# Editing a nanobody against a DUF86 domain-containing protein

The target, a DUF86 domain-containing protein from Sphingomonadales: MTAPETAILQALDSSAATIAVGVQETLDLLGPPPASPAAFDALDRVQRTAATALLKRIEQQQDILARMFRTALIADGVDIAPMTARDIANRMEKLGVIPDAAGWSALVRLRNRLAHEYPLNPHQQHQRLLDAIAAAPLLDAIHSSLADFLRRQALLPVKG

The starting nanobody, numbered sequentially rather than by an antibody scheme: QVQLVESGGGLVQPGGSLRLSCAASGFTLSGSTTAWFRQAPGKEREGVSWLFASGSLTTYVDSVKDRFTISRHNANNTVYLQMNMLKPEDTAIYYCAARNPFGRLSKESGWDYWGQGTQVTVSS

In silico complex, binder last:
């Protein structure tokens, strides 16, 4: 039993849950996804603020889940130092935490675009928003699956 | 009625190429996340490639990277998988799948729509 990993996983799970509530709130404020760059440009102030918040929350949620993957493997005694992100994703698929590693890789690539790319025009901003909206249910499902897995491993407390 | 119909499978020699098509009806693929999966005999179904909602972001499983290309043609509501440099280990039934672009947040990680599958056989 490794007390530090258990405490870390509990904190990350709590943070993921908080971010998921925020994602749902921003989706509610945003409304239907804008169908075009022109529709994106026409968003009102509340919707534009929600879109910006959504992008950040998607980035944060992906980061948290990636940390939870690594921390779970460390708790199981796996040496993760030589493992690539793809190796970790393959392991999570084998454990049944994610349905497929390619889908997780898509979320990693999105996260990297959100963190590193500065959108230069409404077309790019619209593309980023569409992908963030589509990512939200995927991240929520993965978080739920991961939390269930961690409870079965006694790394998270059972739901009260 | 939503339908995904795969086509383009067949028998091909190692090193050959095939292009799989997945035609959607009953909903529009633009703005939808789509993927190709495959299932080899005696193996579990695995994800092969993803095309994210905007169409500008793609990923691939390591075993097909640089050999397979996923794409979407919105005008004909079809997703493609171009498969080059085929190997015997690529032999499988290939399925396309899509998520509902208007779906609400869910605790399930499943796909909303699946095709019937198309057989790809790579042998000499």
């Amino acid at each position: 039993m490794t007390a530090p990993e258990t405490a870390i996983l509990q904190a990350l799970d709590s943070s993921a849950a908080t971010i998921a509530v925020g994602v749902q709130e921003t989706l509610d404020l945003l409304g239907p996804p804008p169908a075009s760059p022109a529709a994106f440009d026409a968003l009102d102030r509340v919707q534009r603020t929600a879109a910006t918040a959504l992008l950040k929350r998607i980035e944060q949620q992906q980061d948290i889940l990636a940390r939870m993957f690594r921390t779970a493997l460390i708790a199981d005694g796996v040496d993760i130092a030589p493992m690539t992100a793809r190796d970790i994703a393959n392991r999570m698929e084998k454990l049944g935490v994610i349905p497929d590693a390619a889908g997780w890789s898509a979320l990693v690539r999105l996260r990297n675009r959100l963190a590193h790319e500065y959108p230069l025009n409404p077309h790019q901003q619209h593309q980023r928003l569409l992908d963030a909206i589509a990512a939200a249910p995927l991240l929520d499902a993965i978080h739920s699956s991961l939390a269930d897995f961690l409870r079965r491993q006694a790394l998270l407390p059972v739901k009260g | 009625q939503v339908q995904l119909v795969e086509s383009g499978g067949g028998l091909v020699q190692p090193g050959g190429s095939l292009r799989l098509s997945c035609a959607a009806s009953g909903f529009t693929l633009s703005g939808s996340t789509t993927a190709w999966f495959r299932q080899a005999p005696g193996k579990e179904r695995e994800g092969v490639s993803w095309l994210f909602a905007s169409g500008s972001l793609t990923t691939y499983v390591d075993s097909v990277k640089d050999r397979f290309t996923i794409s979407r043609h919105n005008a004909n509501n079809t997703v493609y998988l171009q498969m080059n440099m085929l190997k015997p280990e690529d032999t499988a039934i290939y399925y396309c799948a899509a998520r509902n672009p208007f779906g609400r947040l869910s605790k399930e990680s499943g796909w909303d729509y699946w095709g019937q599958g198309t057989q790809v056989t790579v042998s000499s």

Every structure and effect described here comes from computational prediction, not from measurement.

## 1. W50L/F52V/S54A/S106R

The first template is the starting nanobody. In its CDR2, Trp50 hydrogen-bonds to target Asp100, Phe52 packs against target Leu107, Leu110 and Leu138, and Ser54 hydrogen-bonds to target Asp131. In CDR3, Ser106 grazes the target. Does this variant gain or lose predicted affinity?

It loses a great deal, and no reliable binding pose emerges. Shrinking both aromatic rings and removing a hydroxyl probably strips away too much of the interface.

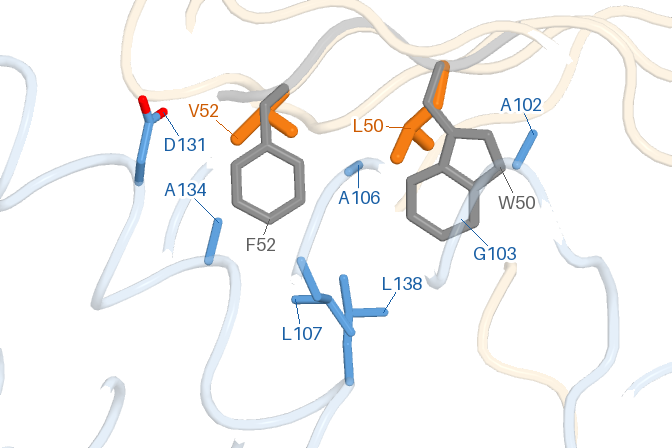
F52V and W50L, overlaid on the template's pose near target Ala106 and Leu138, with old side chains gray, new ones orange and target residues blue. These views use one predicted model apiece and draw its polar contacts as dashes; some don't hold up in repeat predictions, and the text doesn't count them.

## 2. A53R/S56T/R99Q/K107R

In CDR2, Ala53 touches target Leu130 and Asp131, and Ser56 hydrogen-bonds to target Arg113. In CDR3, Arg99 rests on target Leu138 and Lys107 on target Ser144. Is this variant expected to bind worse?

Yes, far worse, with no dependable pose. A long arginine may not fit where Ala53 sits, although any of the edits could contribute.

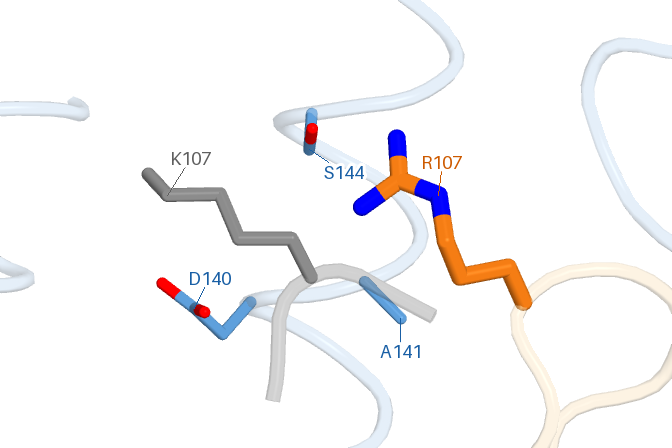
K107R, overlaid on the template's pose near target Asp140, Ala141 and Ser144.

## 3. W50Y/L105M/E108F

Binder Trp50 covers target Asp100, Ala102 and Gly103. In CDR3, Leu105 packs against target Leu27 and Pro137, while Glu108 brushes target Ala141. Is there a predicted binding penalty?

Yes, a large one, and the complex becomes uncertain. Flexible methionine may fill the leucine's space poorly, but the cause cannot be singled out.

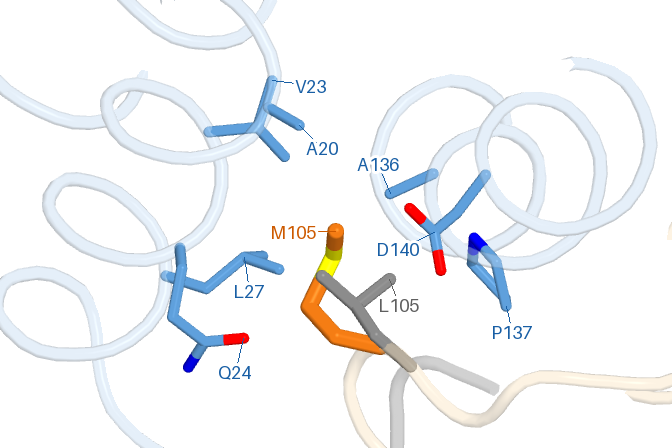
L105M near target Gln24, Leu27 and Pro137.

## 4. T59F/S109K

Thr59, in CDR2, hydrogen-bonds to the backbone of target Ala102 and packs against target Ala106 and Arg109. Ser109, in CDR3, just reaches target Ala141. Would this variant outcompete the template in the model?

No, it would plausibly lose by a wide margin, and its placement is unresolved. Phenylalanine cannot make the threonine's hydrogen bond and may be too bulky against this helix.

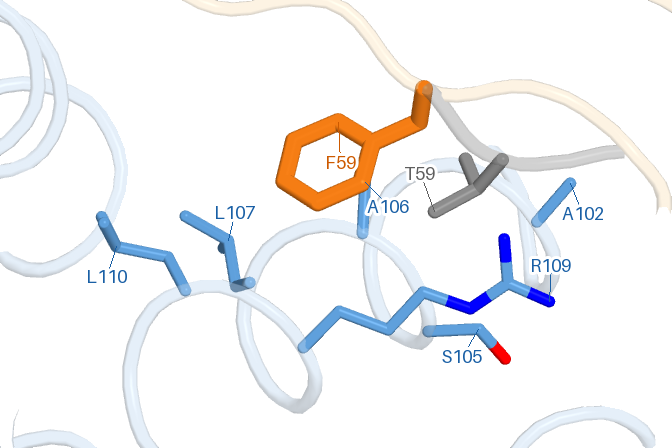
T59F near target Ala102, Ala106 and Arg109.

## 5. T33I/A53P/P101T/F102V

Thr33, in CDR1, grazes target Ala134. Binder Ala53 packs on target Leu130 and makes a backbone hydrogen bond to target Asp131. Pro101 and Phe102, in CDR3, have no lasting contact. Does predicted binding go up, down or stay flat?

Up, by a lot, and this variant becomes the template. Binder Ile33, Pro53 and Thr101 all pack on target Ala134, while Val102 stays clear. Enclosing that small nonpolar side chain seems to outweigh the lost backbone bond and some lost packing by binder Trp50 and Phe52. The credit belongs to the edits as a group.

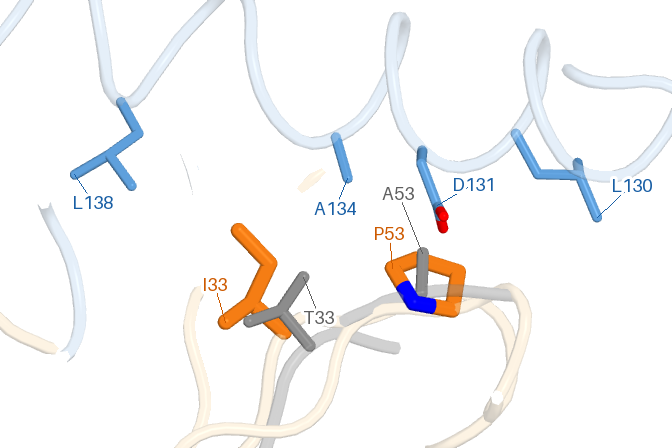
A53P and T33I near target Leu130, Asp131 and Ala134.

## 6. G31L/S32Y

Neither Gly31 nor Ser32, both in CDR1, touches the target consistently. Is affinity predicted to rise or fall?

Neither: it stays about level, and the template is kept. Binder Leu31 reaches Ala35 in a target loop, while Tyr32 finds no steady partner. The added contact may be too peripheral to matter here.

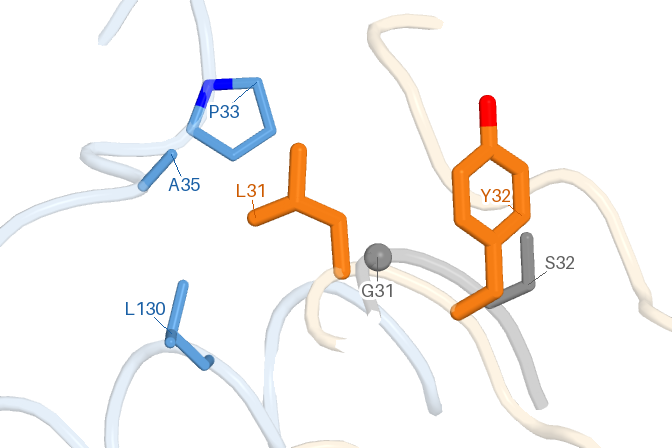
G31L and S32Y near target Pro33, Ala35 and Leu130.

## 7. S54T/S106R

Binder Ser54 packs on target Gln127 and bonds to target Asp131 through both backbone and side chain. Binder Ser106 lies lightly against target Pro137, Asp140 and Ala141. Will the modelled binding be worse?

Yes, much worse, with no convincing pose. Threonine keeps the hydroxyl, but its methyl group could crowd the site. The new arginine, also present in variant 1, is an equally plausible cause.

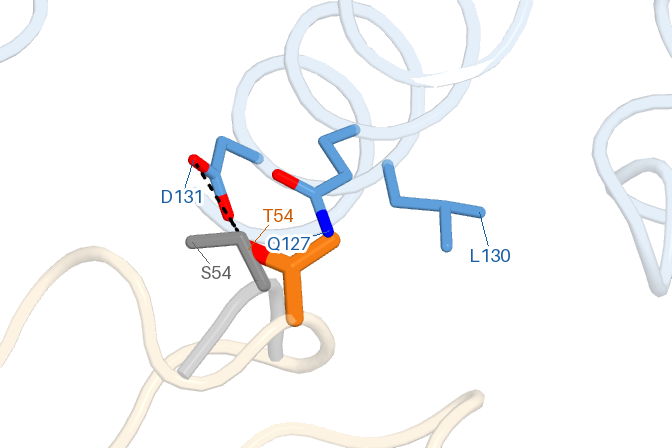
S54T near target Gln127, Leu130 and Asp131.

## 8. T58W/R99M/S106R/K107Y

The backbone of Thr58, in CDR2, bonds to target Arg109. Binder Arg99 packs on target Leu138, and binder Ser106 and Lys107 skim target Asp140 and Ala141. Do these edits carry a computed binding cost?

Yes, a heavy one. Binder Tyr107 now packs on target Pro99, but Trp58 only grazes target Arg109, and Met99 and Arg106 have no steady contact. Binder Trp50 also leaves target Leu138. The new packing apparently cannot replace the lost contacts.

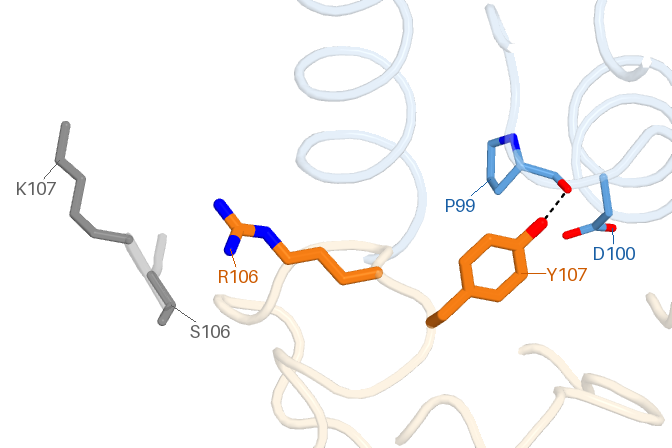
K107Y and S106R near target Pro99 and Asp100, with the template overlaid on the new pose.

## 9. P53I/S54V/R104A

Binder Pro53 sits on target Ala134, Ser54 bonds to target Asp131, and Arg104 in CDR3 brushes target Gln24 and Pro137. Would this variant be expected to beat the template?

No, it falls far behind and lacks a trustworthy pose. Valine has no hydroxyl to offer the aspartate, and losing proline may loosen the CDR2 turn.

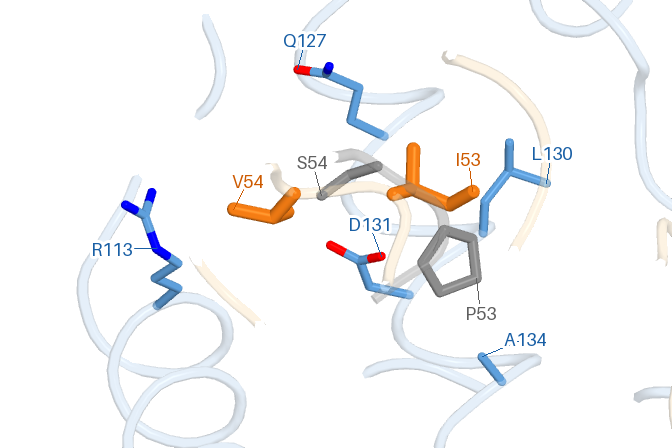
S54V and P53I near target Gln127, Asp131 and Ala134.

## 10. L57P/R104D/K107V

Leu57, in CDR2, packs among target Arg109, Leu110, Arg113 and Asp131. Binder Arg104 and Lys107 touch the target only lightly. Up, down or flat for predicted binding?

Sharply down, with no settled pose. Proline could both reduce packing and distort the backbone between binder Ser56 and Thr58, which hold the target's arginines.

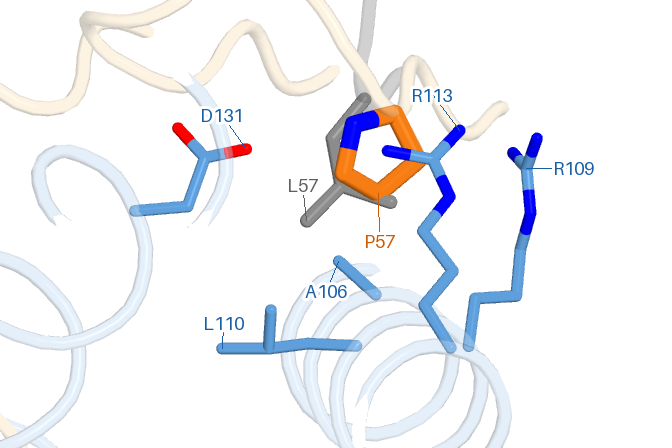
L57P, overlaid on the template's pose near target Arg109, Leu110 and Arg113.

## 11. L57M/R104N

Binder Leu57 lies against target Leu110 and its neighboring arginines, while binder Arg104 sits at the edge near target Pro137. Does the model show a gain or a loss of affinity?

A large loss, with the binding mode left in doubt. Methionine is nonpolar but unbranched, so shape may matter at binder position 57. An effect of Asn104 cannot be excluded.

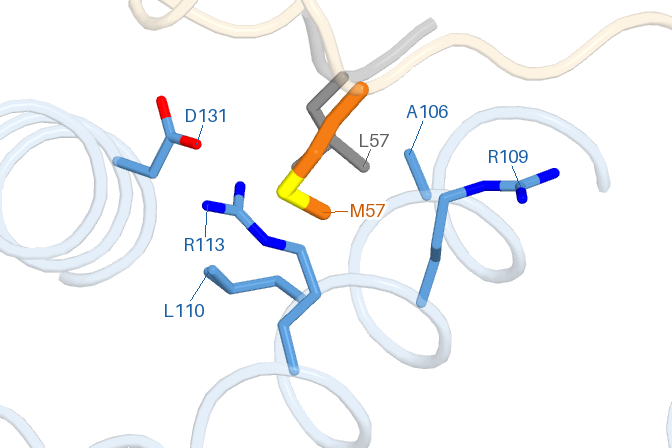
L57M near target Arg109, Leu110 and Arg113.

## 12. W50Y/L57I

Binder Trp50 bonds to target Asp100 and packs on target Ala102, Gly103 and Leu138. Binder Leu57 rests on target Leu110 and the nearby arginines. Is this variant predicted to bind worse?

No, about equally, and the template stays. Binder Tyr50 keeps the hydrogen bond and most of the packing, though it misses target Leu138. Binder Ile57 contacts target Ala106, Arg109 and Arg113. Preserving an aromatic hydrogen-bond donor and a branched nonpolar side chain seems sufficient, which suggests that W50Y alone does not explain variant 3.

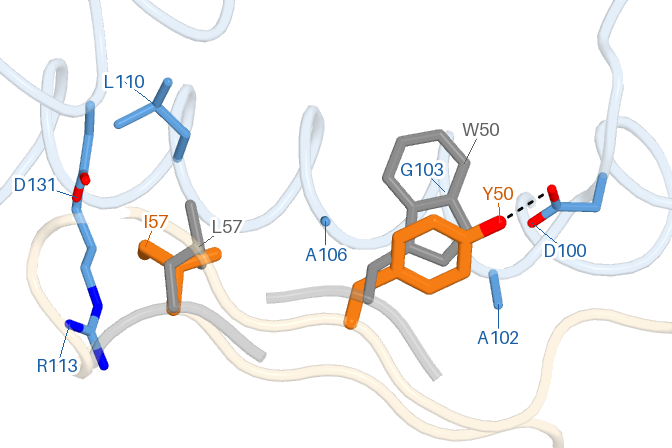
W50Y and L57I near target Asp100, Ala106 and Arg113.

## 13. T59E/G103V

Binder Thr59 bonds to the backbone of target Ala102 and packs on target Ser105 and Ala106. Gly103, in CDR3, grazes target Gln24, Leu27 and Ile133. Is any binding penalty expected?

Yes, a clear one. Binder Glu59 keeps the packing and forms a salt bridge with target Arg109, but loses the hydrogen bond. Binder Val103 makes no lasting contact. An exposed salt bridge may be a poor trade for that bond, or valine may strain the loop.

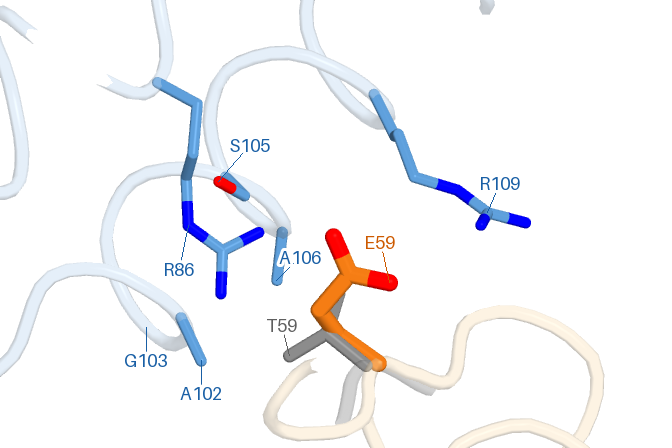
T59E near target Ala102, Ala106 and Arg109.

## 14. S54A/L57G/R99N

Binder Ser54 bonds to target Asp131, Leu57 packs on target Leu110, and Arg99 on target Leu138. Would this variant outcompete the template, by prediction?

No, it would trail badly, and no credible pose appears. Removing both the serine hydroxyl and the leucine side chain probably leaves CDR2 with too little grip.

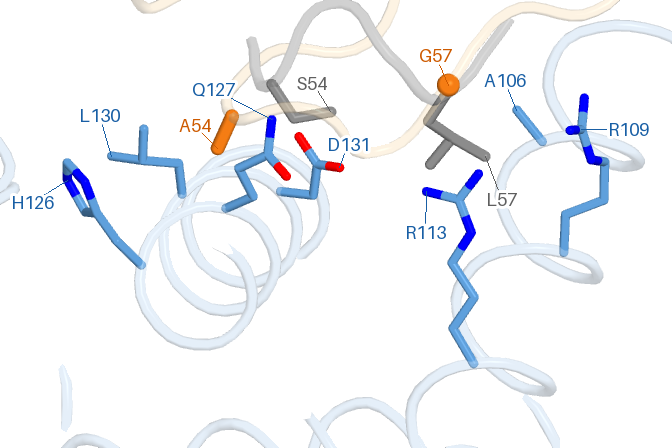
L57G and S54A, overlaid on the template's pose near target Arg113, Gln127 and Asp131.

## 15. W50L/L57Y/E108L/S109L

Binder Trp50 bonds to target Asp100, Leu57 nestles beside target Arg113, and binder Glu108 and Ser109 brush target Ala141. Does computed binding rise, fall or hold?

It falls steeply, leaving the pose uncertain. Leucine cannot supply the tryptophan's hydrogen bond, and tyrosine may be too large for binder position 57.

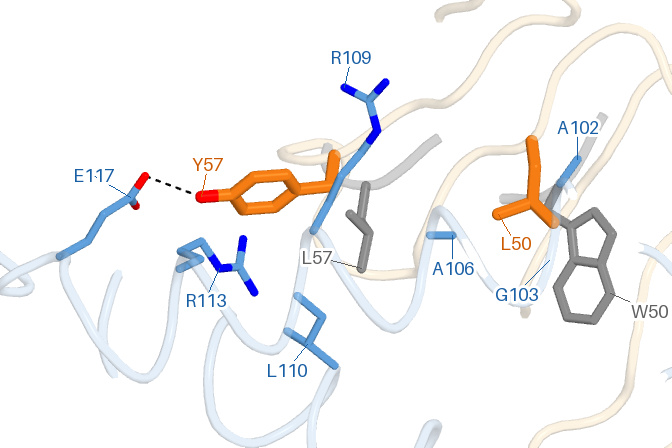
L57Y and W50L near target Ala102, Leu110 and Arg113.

## 16. G31L/G103K

Binder Gly31 has no steady contact, and binder Gly103 only skims target Gln24, Leu27 and Ile133. Is predicted affinity gained or lost?

It is clearly gained, and this variant becomes the template. Binder Leu31 packs on both target Ala35 and Leu130, while Lys103 grazes target Pro137 and Leu105 leaves target Val23. The wider nonpolar contact may help, but G31L brings no gain in variant 6, so its partner edit probably matters too.

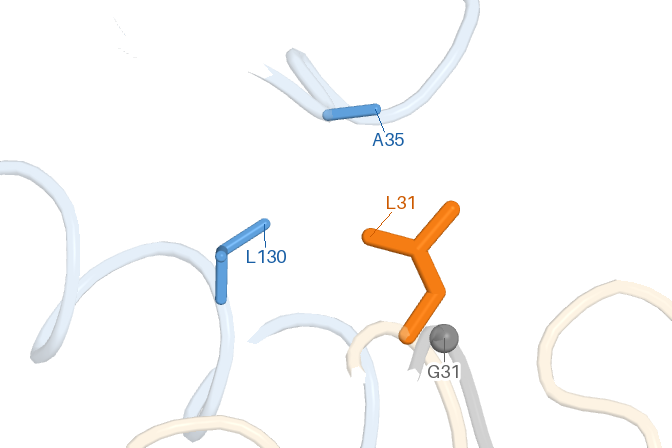
G31L near target Ala35 and Leu130.

## 17. W50T/L57Q/T58D

Binder Trp50 packs on target Asp100, Ala102 and Gly103, and Leu57 on target Arg109, Leu110 and Arg113. Binder Thr58 bonds through its backbone to target Arg109. Does this variant bind worse in the model?

Yes, far worse. Binder Gln57 bonds to target Arg113 and the backbone of target Ala106, and Asp58 adds a salt bridge with target Arg109. However, binder Ser56 loses its bonds to target Arg113, and Thr50 touches only target Ala106. The new polar contacts seem to displace existing ones while nonpolar coverage shrinks.

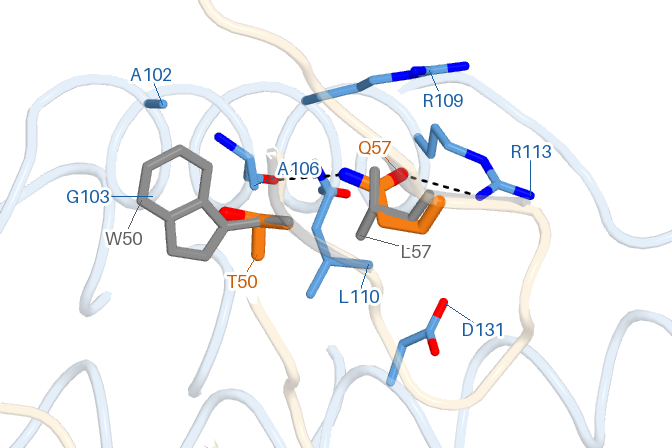
L57Q and W50T near target Ala106, Arg109 and Arg113.

## 18. S56T/R99Q/R104S

Binder Ser56 bonds to target Arg113. In this template, binder Arg99 bonds to the backbone of target Ala134 and packs on target Pro137 and Leu138. Binder Arg104 forms a salt bridge with target Asp140 and bonds to target Ser144. Is there a predicted binding penalty?

None: there is a large bonus, and these edits are kept. The pose shifts, with binder Thr56 still bonded to target Arg113, Gln99 out of steady contact and Ser104 grazing target Pro99, Asp100 and Leu138. Binder Phe52 gains packing on target Leu138, Thr101 on target Pro137 and Leu105 on target Gly103, while Trp50 loses its packing.

Removing the long arginines may let CDR3 settle differently. S56T and R99Q also appear in variant 2, so their effect seems to depend on the surrounding sequence.

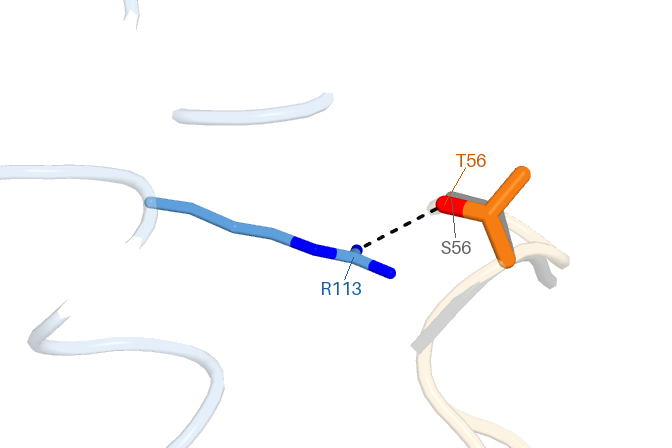
S56T beside target Arg113.

## The resulting design

Variant 18 is the best overall and is predicted to bind far better than the start, with a confidently modelled interface. It carries G31L/T33I/A53P/S56T/R99Q/P101T/F102V/G103K/R104S.

Its sequence: QVQLVESGGGLVQPGGSLRLSCAASGFTLSLSITAWFRQAPGKEREGVSWLFPSGTLTTYVDSVKDRFTISRHNANNTVYLQMNMLKPEDTAIYYCAAQNTVKSLSKESGWDYWGQGTQVTVSS

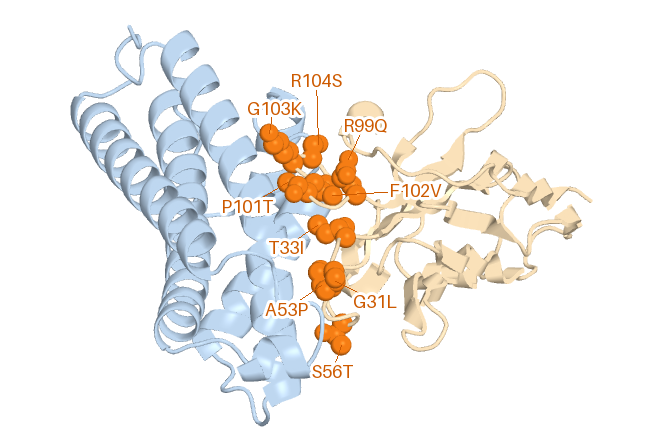
The final complex, with the target pale blue, the binder pale orange and side chains that differ from the start as orange spheres.

## What this target wants from a binder

The predictions favor a CDR2 with small hydroxyl side chains at its polar contacts: Ser54 for target Asp131, serine or threonine at 56 for target Arg113, and Thr59 for the backbone of target Ala102. The backbone of binder Thr58 holds target Arg109. Among these sit binder Phe52, on target Ala106 and Leu138, and a branched nonpolar residue at 57, either leucine or isoleucine.

They also favor nonpolar cover for target Ala35, Leu130 and Ala134, supplied by binder Leu31, Ile33 and Pro53. In the final pose, CDR3 places Thr101 on target Pro137 and Leu105 on target Gly103 and Leu138, and its Ser106 hydrogen-bonds to target Asp100. Framework Asp62 pairs with target Arg86, although binder Lys65 brings a like charge close by.

The predictions disfavor variants that replace binder Ser54 or Thr59, put arginine at 106, or put other side-chain types at 57. They also disfavor those without an aromatic residue at binder position 50, though that was tested only before the pose shifted. Acidic residues added opposite target Arg109 form salt bridges, yet both such variants have weaker predicted binding. Because every variant combines edits, these preferences are inferences about individual positions.